Student: One glutamate in a target loop draws contacts from the starting nanobody's framework, CDR2 and CDR3. The target is a putative pyridoxamine 5'-phosphate oxidase domain protein from the Telluria group: MSAPTLDPGQIAFMRSGVSISVASCDRNGMPQLVRAIGCRVSDDGRRVTVFVPEKKSQAVQRDIFATGAIAVAFTQPSTHRTMQLKSRDARVSALQPDDVQLVEAYRDAFVAEVGAIGFREAMVRTLLSCLPEELVALSFCPSEAYSQTPGPNAGKKLEAGE

The starting nanobody is: QVQLQESGGGLVQPGGSLRLSCAASGSIFNIVNMGWYRQTPGNQRELVATIFSGGFTYYADSLKGRFTISRENAENTVYLQMNSLKPEDTAIYYCKYRGYSRDSPITHYWGQGTQVTVSS

Predicted starting complex, target first:
Amino acid sequence: MSAPTLDPGQIAFMRSGVSISVASCDRNGMPQLVRAIGCRVSDDGRRVTVFVPEKKSQAVQRDIFATGAIAVAFTQPSTHRTMQLKSRDARVSALQPDDVQLVEAYRDAFVAEVGAIGFREAMVRTLLSCLPEELVALSFCPSEAYSQTPGPNAGKKLEAGE
Amino acid sequence: QVQLQESGGGLVQPGGSLRLSCAASGSIFNIVNMGWYRQTPGNQRELVATIFSGGFTYYADSLKGRFTISRENAENTVYLQMNSLKPEDTAIYYCKYRGYSRDSPITHYWGQGTQVTVSS
Repeated sequence: MSAPTLDPGQIAFMRSGVSISVASCDRNGMPQLVRAIGCRVSDDGRRVTVFVPEKKSQAVQRDIFATGAIAVAFTQPSTHRTMQLKSRDARVSALQPDDVQLVEAYRDAFVAEVGAIGFREAMVRTLLSCLPEELVALSFCPSEAYSQTPGPNAGKKLEAGE
Repeated sequence: QVQLQESGGGLVQPGGSLRLSCAASGSIFNIVNMGWYRQTPGNQRELVATIFSGGFTYYADSLKGRFTISRENAENTVYLQMNSLKPEDTAIYYCKYRGYSRDSPITHYWGQGTQVTVSS
């Protein structure tokens, strides 16, 4: 099975101030959702890590342990441009030394992004708050990638080099 | 079954130093971070410092510069060096480990606590 490879433009979008939604499901298909507060992509573009607050993600963590199933949507709030990644190999992983700083950089980027459409910085920083000792890393290798941006490419499966 | 045991607490004069240690009995797989919290009567536990498995450290803002967290290379022991102690540092100090396994979400392990009293 050939997994999609993320290109530099896709990686830049994922690392920008986009809204990041993480979905999981249990063995019966019952879904759970949590907001992520940042994303890291491996140098080879094949492994994605998202960061979630521990207390808000307990149900997602249990689902991921049971099924490995994950879907992550990256949405630019100003344009509704959206990219979705799916996998069945998700797991909780270790934080890397720079991850706390990466999460801080993400907060700054998201504040800037939604500030342009009228959201107050203090409200956004409260939404994204998480003590460093409460961060959880969820790691996976995407097996599917999709565009959900409104327009002629809506729902189009993404391939390497597009 | 994992048990955490703190040591190194006690009575010290203002300006003095103490070194707390915390050792785990039993196996903790996939340690995410280890740290220290403290609690005064009538208050919730508050973070003092944490060290992540990759070496990153984080301190409560009011304590930075006086307290240093570190770990042994064997990874089951965490230390808190407390210098320039003040009477307001009087509290019960708890160690906490956070870890995970393939069978469960992240689990918190707490020690029993060790009393630190800063008084003349």

Tutor: That is the target's Glu133, numbering sequentially along each chain, without an antibody scheme. All structures and outcomes here are computed, and none has been confirmed by experiment.

Student: What does Tyr58Arg do? The binder's CDR2 tyrosine rests against target Pro132.

Tutor: It brings a large predicted gain and becomes the best design so far. Arg58 keeps the Pro132 contact and forms a salt bridge with Glu133, to which binder Thr50 now hydrogen bonds. Pairing that negative charge probably explains the gain.

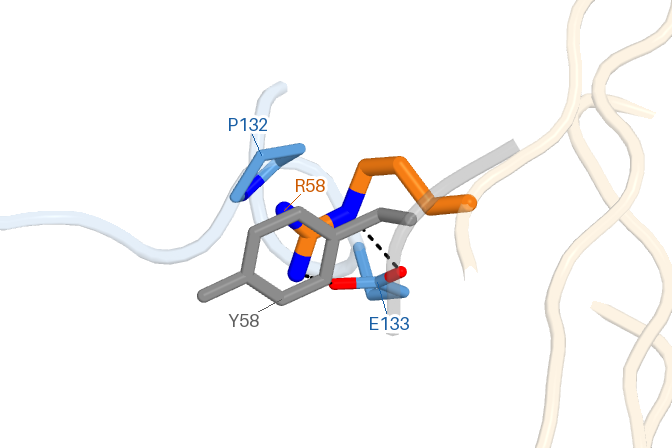
Tyr58Arg beside target Pro132 and Glu133, with the old side chain gray, the new one orange and target residues blue. Only one of the repeated predictions is pictured each time, with dashes for its possible hydrogen bonds; only those that persist from model to model count as bonds in the text.

Student: And Phe56Trp, where the CDR2 ring lies against target Pro97 and Val100?

Tutor: The mutant scores about the same and is set aside. Tryptophan keeps Val100 and trades Pro97 for Pro132, apparently an even exchange.

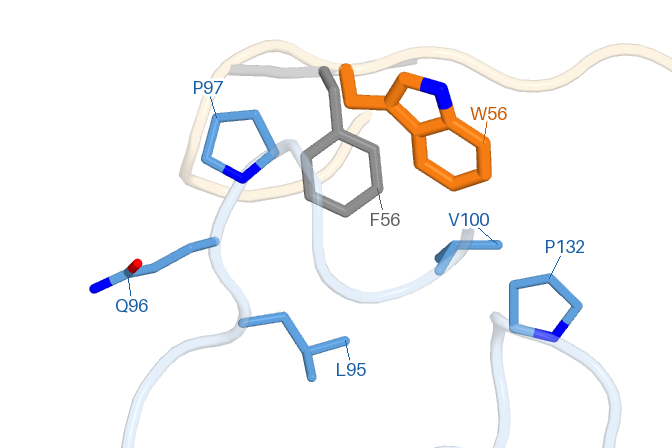
Phe56Trp with target Leu95, Gln96, Pro97, Val100 and Pro132.

Student: In CDR3, Arg102 only grazes target Phe65. What about Arg102Lys?

Tutor: Predicted binding is essentially unchanged, so arginine stays. Lysine carries the same charge and makes the same faint contact.

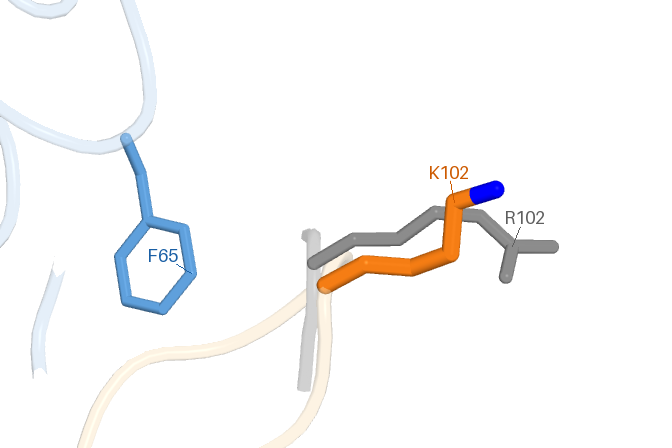
Arg102Lys near target Phe65.

Student: Take Arg58Ser/Arg98Gly/Tyr100Asp. Arg58 holds Pro132 and Glu133. In CDR3, Arg98 pairs with target Glu54, touches Glu134 and hydrogen bonds to the backbone of Glu133 and Leu135, while Tyr100 lies on target Val92 and Ser93.

Tutor: This scores far below the best design so far. The nanobody shifts to another pose, with Ser58 against target Arg62, Gly98 hardly in contact, and Asp100 touching Ser93 and pairing with target Arg91. Removing two arginines from an acidic site is a plausible cause, though the replacements cannot be judged separately.

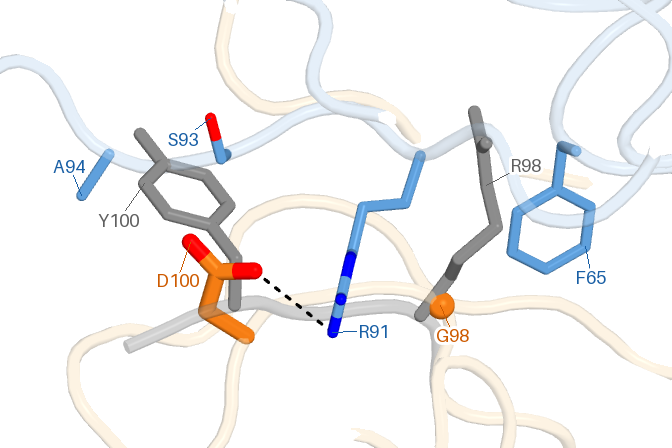
Tyr100Asp and Arg98Gly near target Phe65, Arg91, Ser93 and Ala94, with the old binder laid onto the new pose.

Student: What if Tyr100Leu alone replaces that ring on Val92 and Ser93?

Tutor: It is predicted to weaken binding, and is dropped. Leucine keeps both contacts and adds target Ala94, so the contacts do not explain the loss.

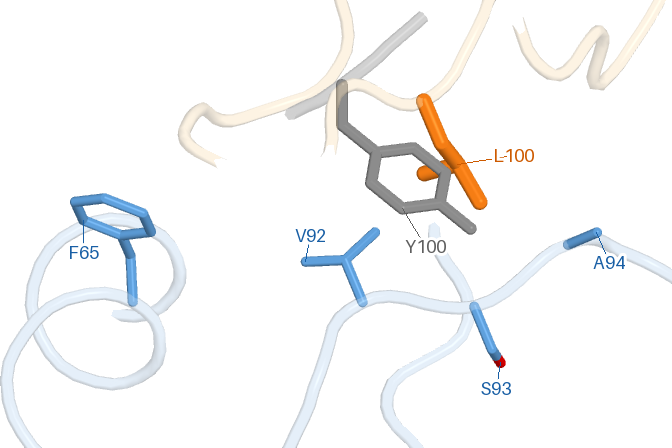
Tyr100Leu with target Phe65, Val92, Ser93 and Ala94.

Student: How about Val32Tyr/Gly54Ala/His108Arg? Val32 in CDR1 has no stable contact, the binder's Gly54 in CDR2 skims target Leu95 and Pro97, and His108 in CDR3 hydrogen bonds to the target's Glu54.

Tutor: Together they give a predicted gain, and all carry forward. Tyr32 covers target Val92 through Leu95 and Val136, and hydrogen bonds to the backbone of Ser93 and Ala137. Arg108 forms a salt bridge with Glu54, while Ala54 stays peripheral. Binder Pro105 reaches target Gln58, though Thr50 loses its hydrogen bond and Phe52 and Phe56 lose some packing. The added coverage or the charge pair could be responsible.

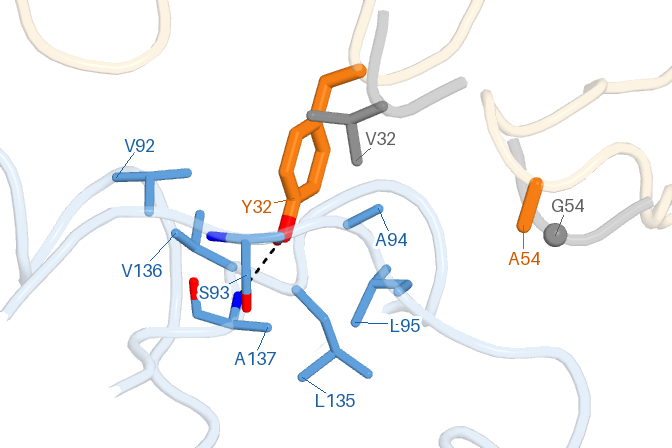
Val32Tyr and Gly54Ala with target Val92 through Leu95 and Leu135 through Ala137.

Student: Ser101 in CDR3 just brushes Phe65. Does Ser101Tyr matter?

Tutor: The score hardly moves, and serine remains. The tyrosine finds no lasting contact, so its ring seems to go unused.

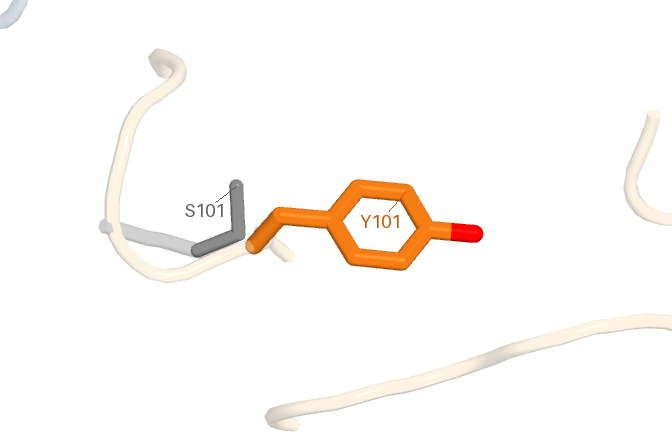
Ser101Tyr, with no target residue close enough to be drawn.

Student: What happens with Arg98Glu, at the residue joining Glu54 to the backbone of Glu133 and Leu135?

Tutor: The result is a predicted loss, so Arg98 stays. The salt bridge and backbone hydrogen bonds vanish, and binder Ile106 loses touch with Glu54. Glutamate cannot donate those bonds, and its charge probably repels the nearby Glu54.

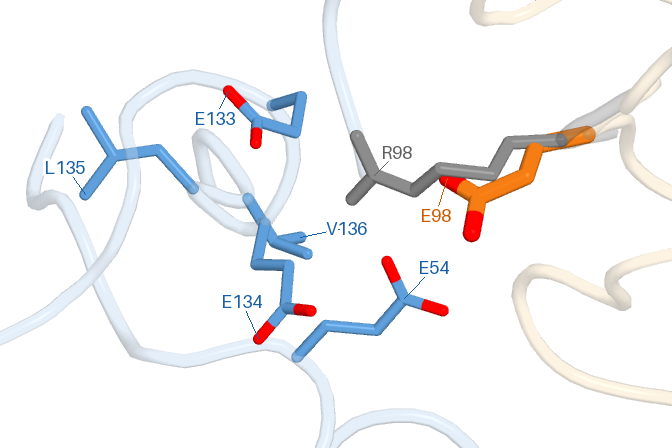
Arg98Glu with target Glu54 and Glu133 through Val136.

Student: Consider Ser53Phe/Arg98Phe/Arg102Tyr. Ser53 in CDR2 grazes target Ala94, Arg98 has its salt bridge and backbone bonds, and Arg102 skims Phe65.

Tutor: The predicted loss is large, and the mutant is discarded. No reliable pose emerges. Phenylalanine cannot supply Arg98's polar bonds, but the other replacements may also contribute.

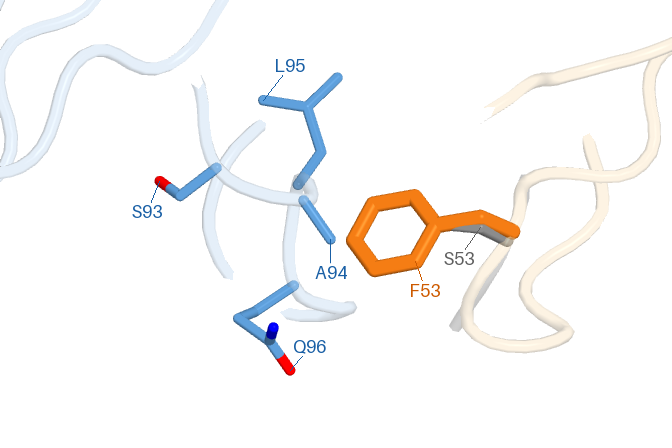
Ser53Phe near target Ser93 through Gln96, with the mutant laid onto the earlier design's pose.

Student: And Arg58Tyr, restoring the original residue where arginine meets Pro132 and Glu133?

Tutor: It scores below the best design so far, which keeps Arg58. Tyrosine retains Pro132 but loses the salt bridge. Framework Tyr37 now hydrogen bonds to Glu133 and Pro105 moves from Gln58 to Phe65, apparently without compensating. This supports the value of a positive charge here.

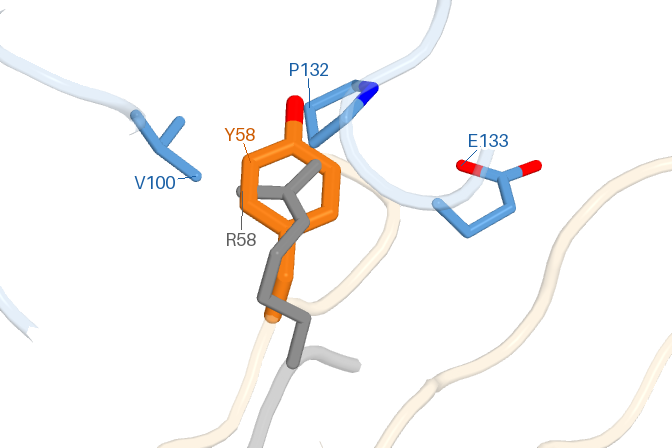
Arg58Tyr with target Val100, Pro132 and Glu133.

Student: Tyr32 spans Val92 through Leu95 and Val136, with backbone bonds to Ser93 and Ala137. What does Tyr32Asn do?

Tutor: It scores about level, and tyrosine is retained. Asn32 makes no steady contact, but binder Ile31 settles onto Ser93 and Ala94, and Thr50 regains its bond to Glu133. Pro105 loses Gln58, and Ile106 loses a backbone bond to target Gln61. The interface seems able to rearrange, so Tyr32's many contacts do not make it essential.

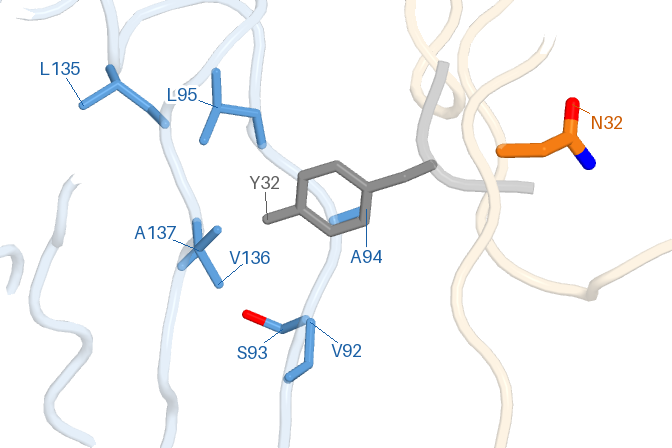
Tyr32Asn with target Val92 through Leu95 and Leu135 through Ala137.

Student: Tyr100 now lies against Phe65 and Val92. How does Tyr100Leu fare in this setting?

Tutor: It is predicted to weaken binding greatly and is again left out. There is no dependable pose to interpret, but leucine has now fared poorly in both backgrounds.

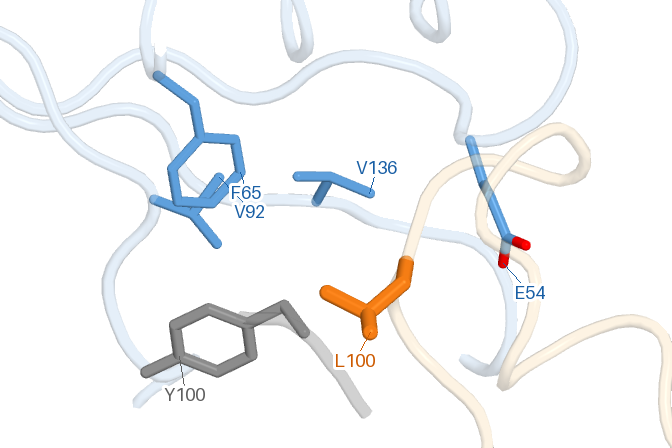
Tyr100Leu near target Glu54, Phe65, Val92 and Val136, with the mutant laid onto the earlier design's pose.

Student: What about Pro105Ser? This CDR3 proline nestles against target Gln58, Gln61 and Arg62.

Tutor: The mutant scores far below the best design so far, so proline stays. The nanobody cannot be placed with confidence. Small, polar serine may offer too little packing surface or leave the loop too flexible.

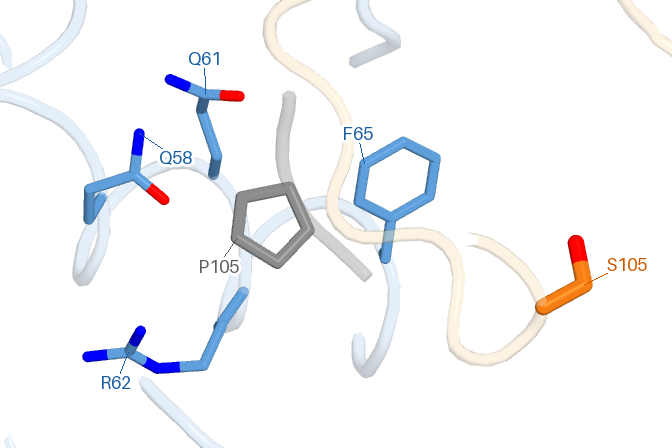
Pro105Ser near target Gln58, Gln61, Arg62 and Phe65, with the mutant laid onto the earlier design's pose.

Student: Does Arg102Leu change anything, given arginine's light touch on Phe65?

Tutor: It produces a predicted loss and is not kept. Leucine grazes Phe65 just as arginine does, so the contacts offer no explanation. Since lysine is tolerated, positive charge may matter.

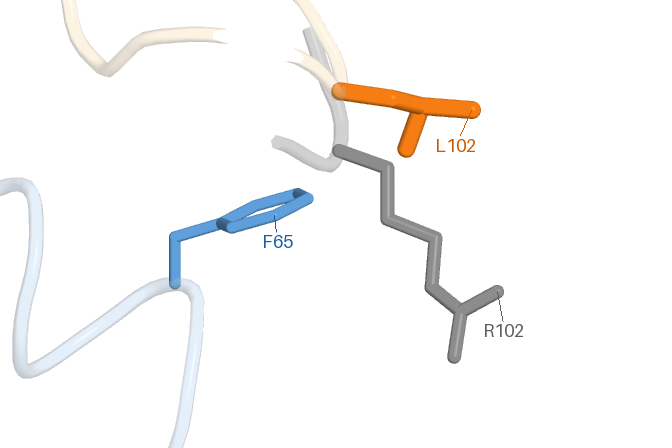
Arg102Leu near target Phe65.

Student: And Tyr100Gln, in place of the ring on Phe65 and Val92?

Tutor: This is predicted to strengthen binding, and becomes the best design so far. Gln100 only brushes Phe65. Elsewhere in the binder, Thr50 hydrogen bonds to Glu133, Phe52 regains Pro132 and Ala54 meets Pro97, while Tyr32 gives up Leu95, Val136 and its Ser93 bond. Perhaps a flexible, polar residue lets CDR2 seat better than tyrosine or leucine does.

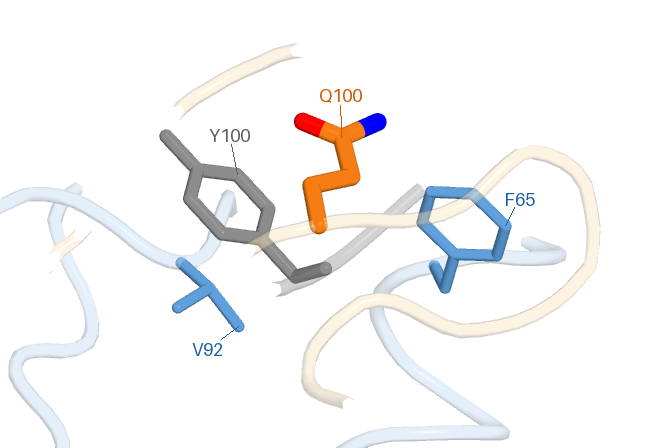
Tyr100Gln with target Phe65 and Val92.

Student: What of Ser101Thr/Ser104Gly/Pro105Leu in CDR3? Both serines skim Phe65, and Pro105 now contacts Gln61, Phe65 and Val92.

Tutor: There is no clear predicted change, so these are not adopted. Thr101 and Gly104 make little or no contact, while Leu105 lies against Gln58, Gln61 and Arg62. Tyr32 recovers its lost contacts as Phe52 and Ala54 surrender their new ones. In this company proline is replaceable, possibly because leucine, unlike serine, preserves nonpolar packing.

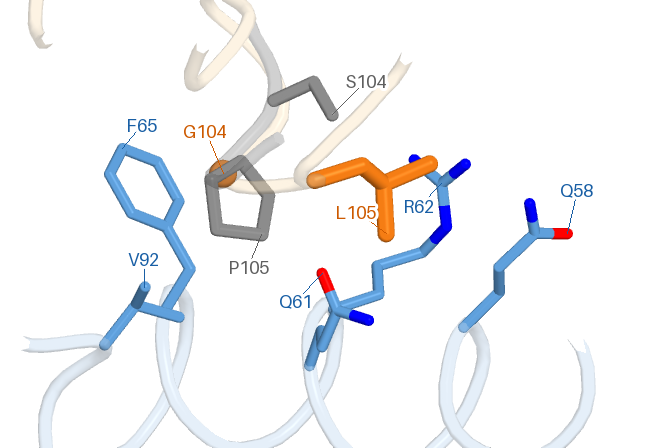
Pro105Leu and Ser104Gly with target Gln58, Gln61, Arg62, Phe65 and Val92.

Student: How does Arg102Gln do, with arginine still only grazing Phe65?

Tutor: It gives a large predicted loss, and arginine stays. No trustworthy pose results. Both neutral single replacements here lose ground while lysine does not, suggesting a longer-range attraction to the acidic site, though no direct contact shows it.

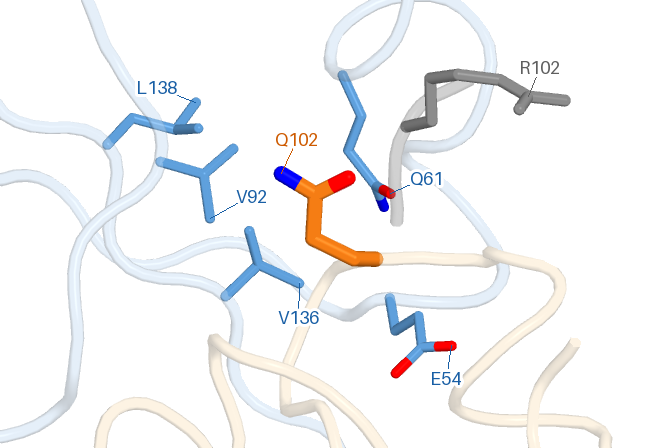
Arg102Gln near target Glu54, Gln61, Val92, Val136 and Leu138, with the mutant laid onto the earlier design's pose.

Student: Which design is best overall?

Tutor: The one carrying Val32Tyr/Gly54Ala/Tyr58Arg/Tyr100Gln/His108Arg, which scores far above the start and has a confidently predicted interface: QVQLQESGGGLVQPGGSLRLSCAASGSIFNIYNMGWYRQTPGNQRELVATIFSAGFTRYADSLKGRFTISRENAENTVYLQMNSLKPEDTAIYYCKYRGQSRDSPITRYWGQGTQVTVSS

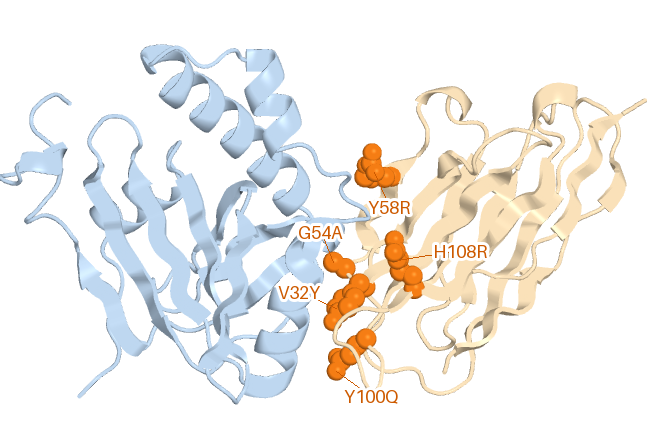
The whole final complex, with the target pale blue, the binder pale orange and side chains that differ from the start as orange spheres.

Student: So what does this target want from a binder?

Tutor: The predictions favor positive charge facing its glutamates. Binder Arg58 pairs with Glu133, supported by Thr50, and Arg98 pairs with Glu54 while bonding to the backbone of Glu133 and Leu135. Arg108 also meets Glu54, although its own contribution is not isolated. Position 102 favors arginine or lysine despite scarcely touching the target.

Around these charges, the modelled interface uses nonpolar packing: binder Phe52 and Phe56 along the target's Leu95 to Pro97 stretch and Pro132, and binder Pro105 and Ile106 on the surface formed by Phe65, Val92 and Val136. Tyr32 covers Val92 to Ala94 but appears dispensable. At binder position 100, glutamine is favored over tyrosine.

The predictions disfavor removing or reversing the positive charges at 58, 98 and 102, leucine at 100 and serine at 105. Larger rings at 56 and 101 bring no predicted benefit.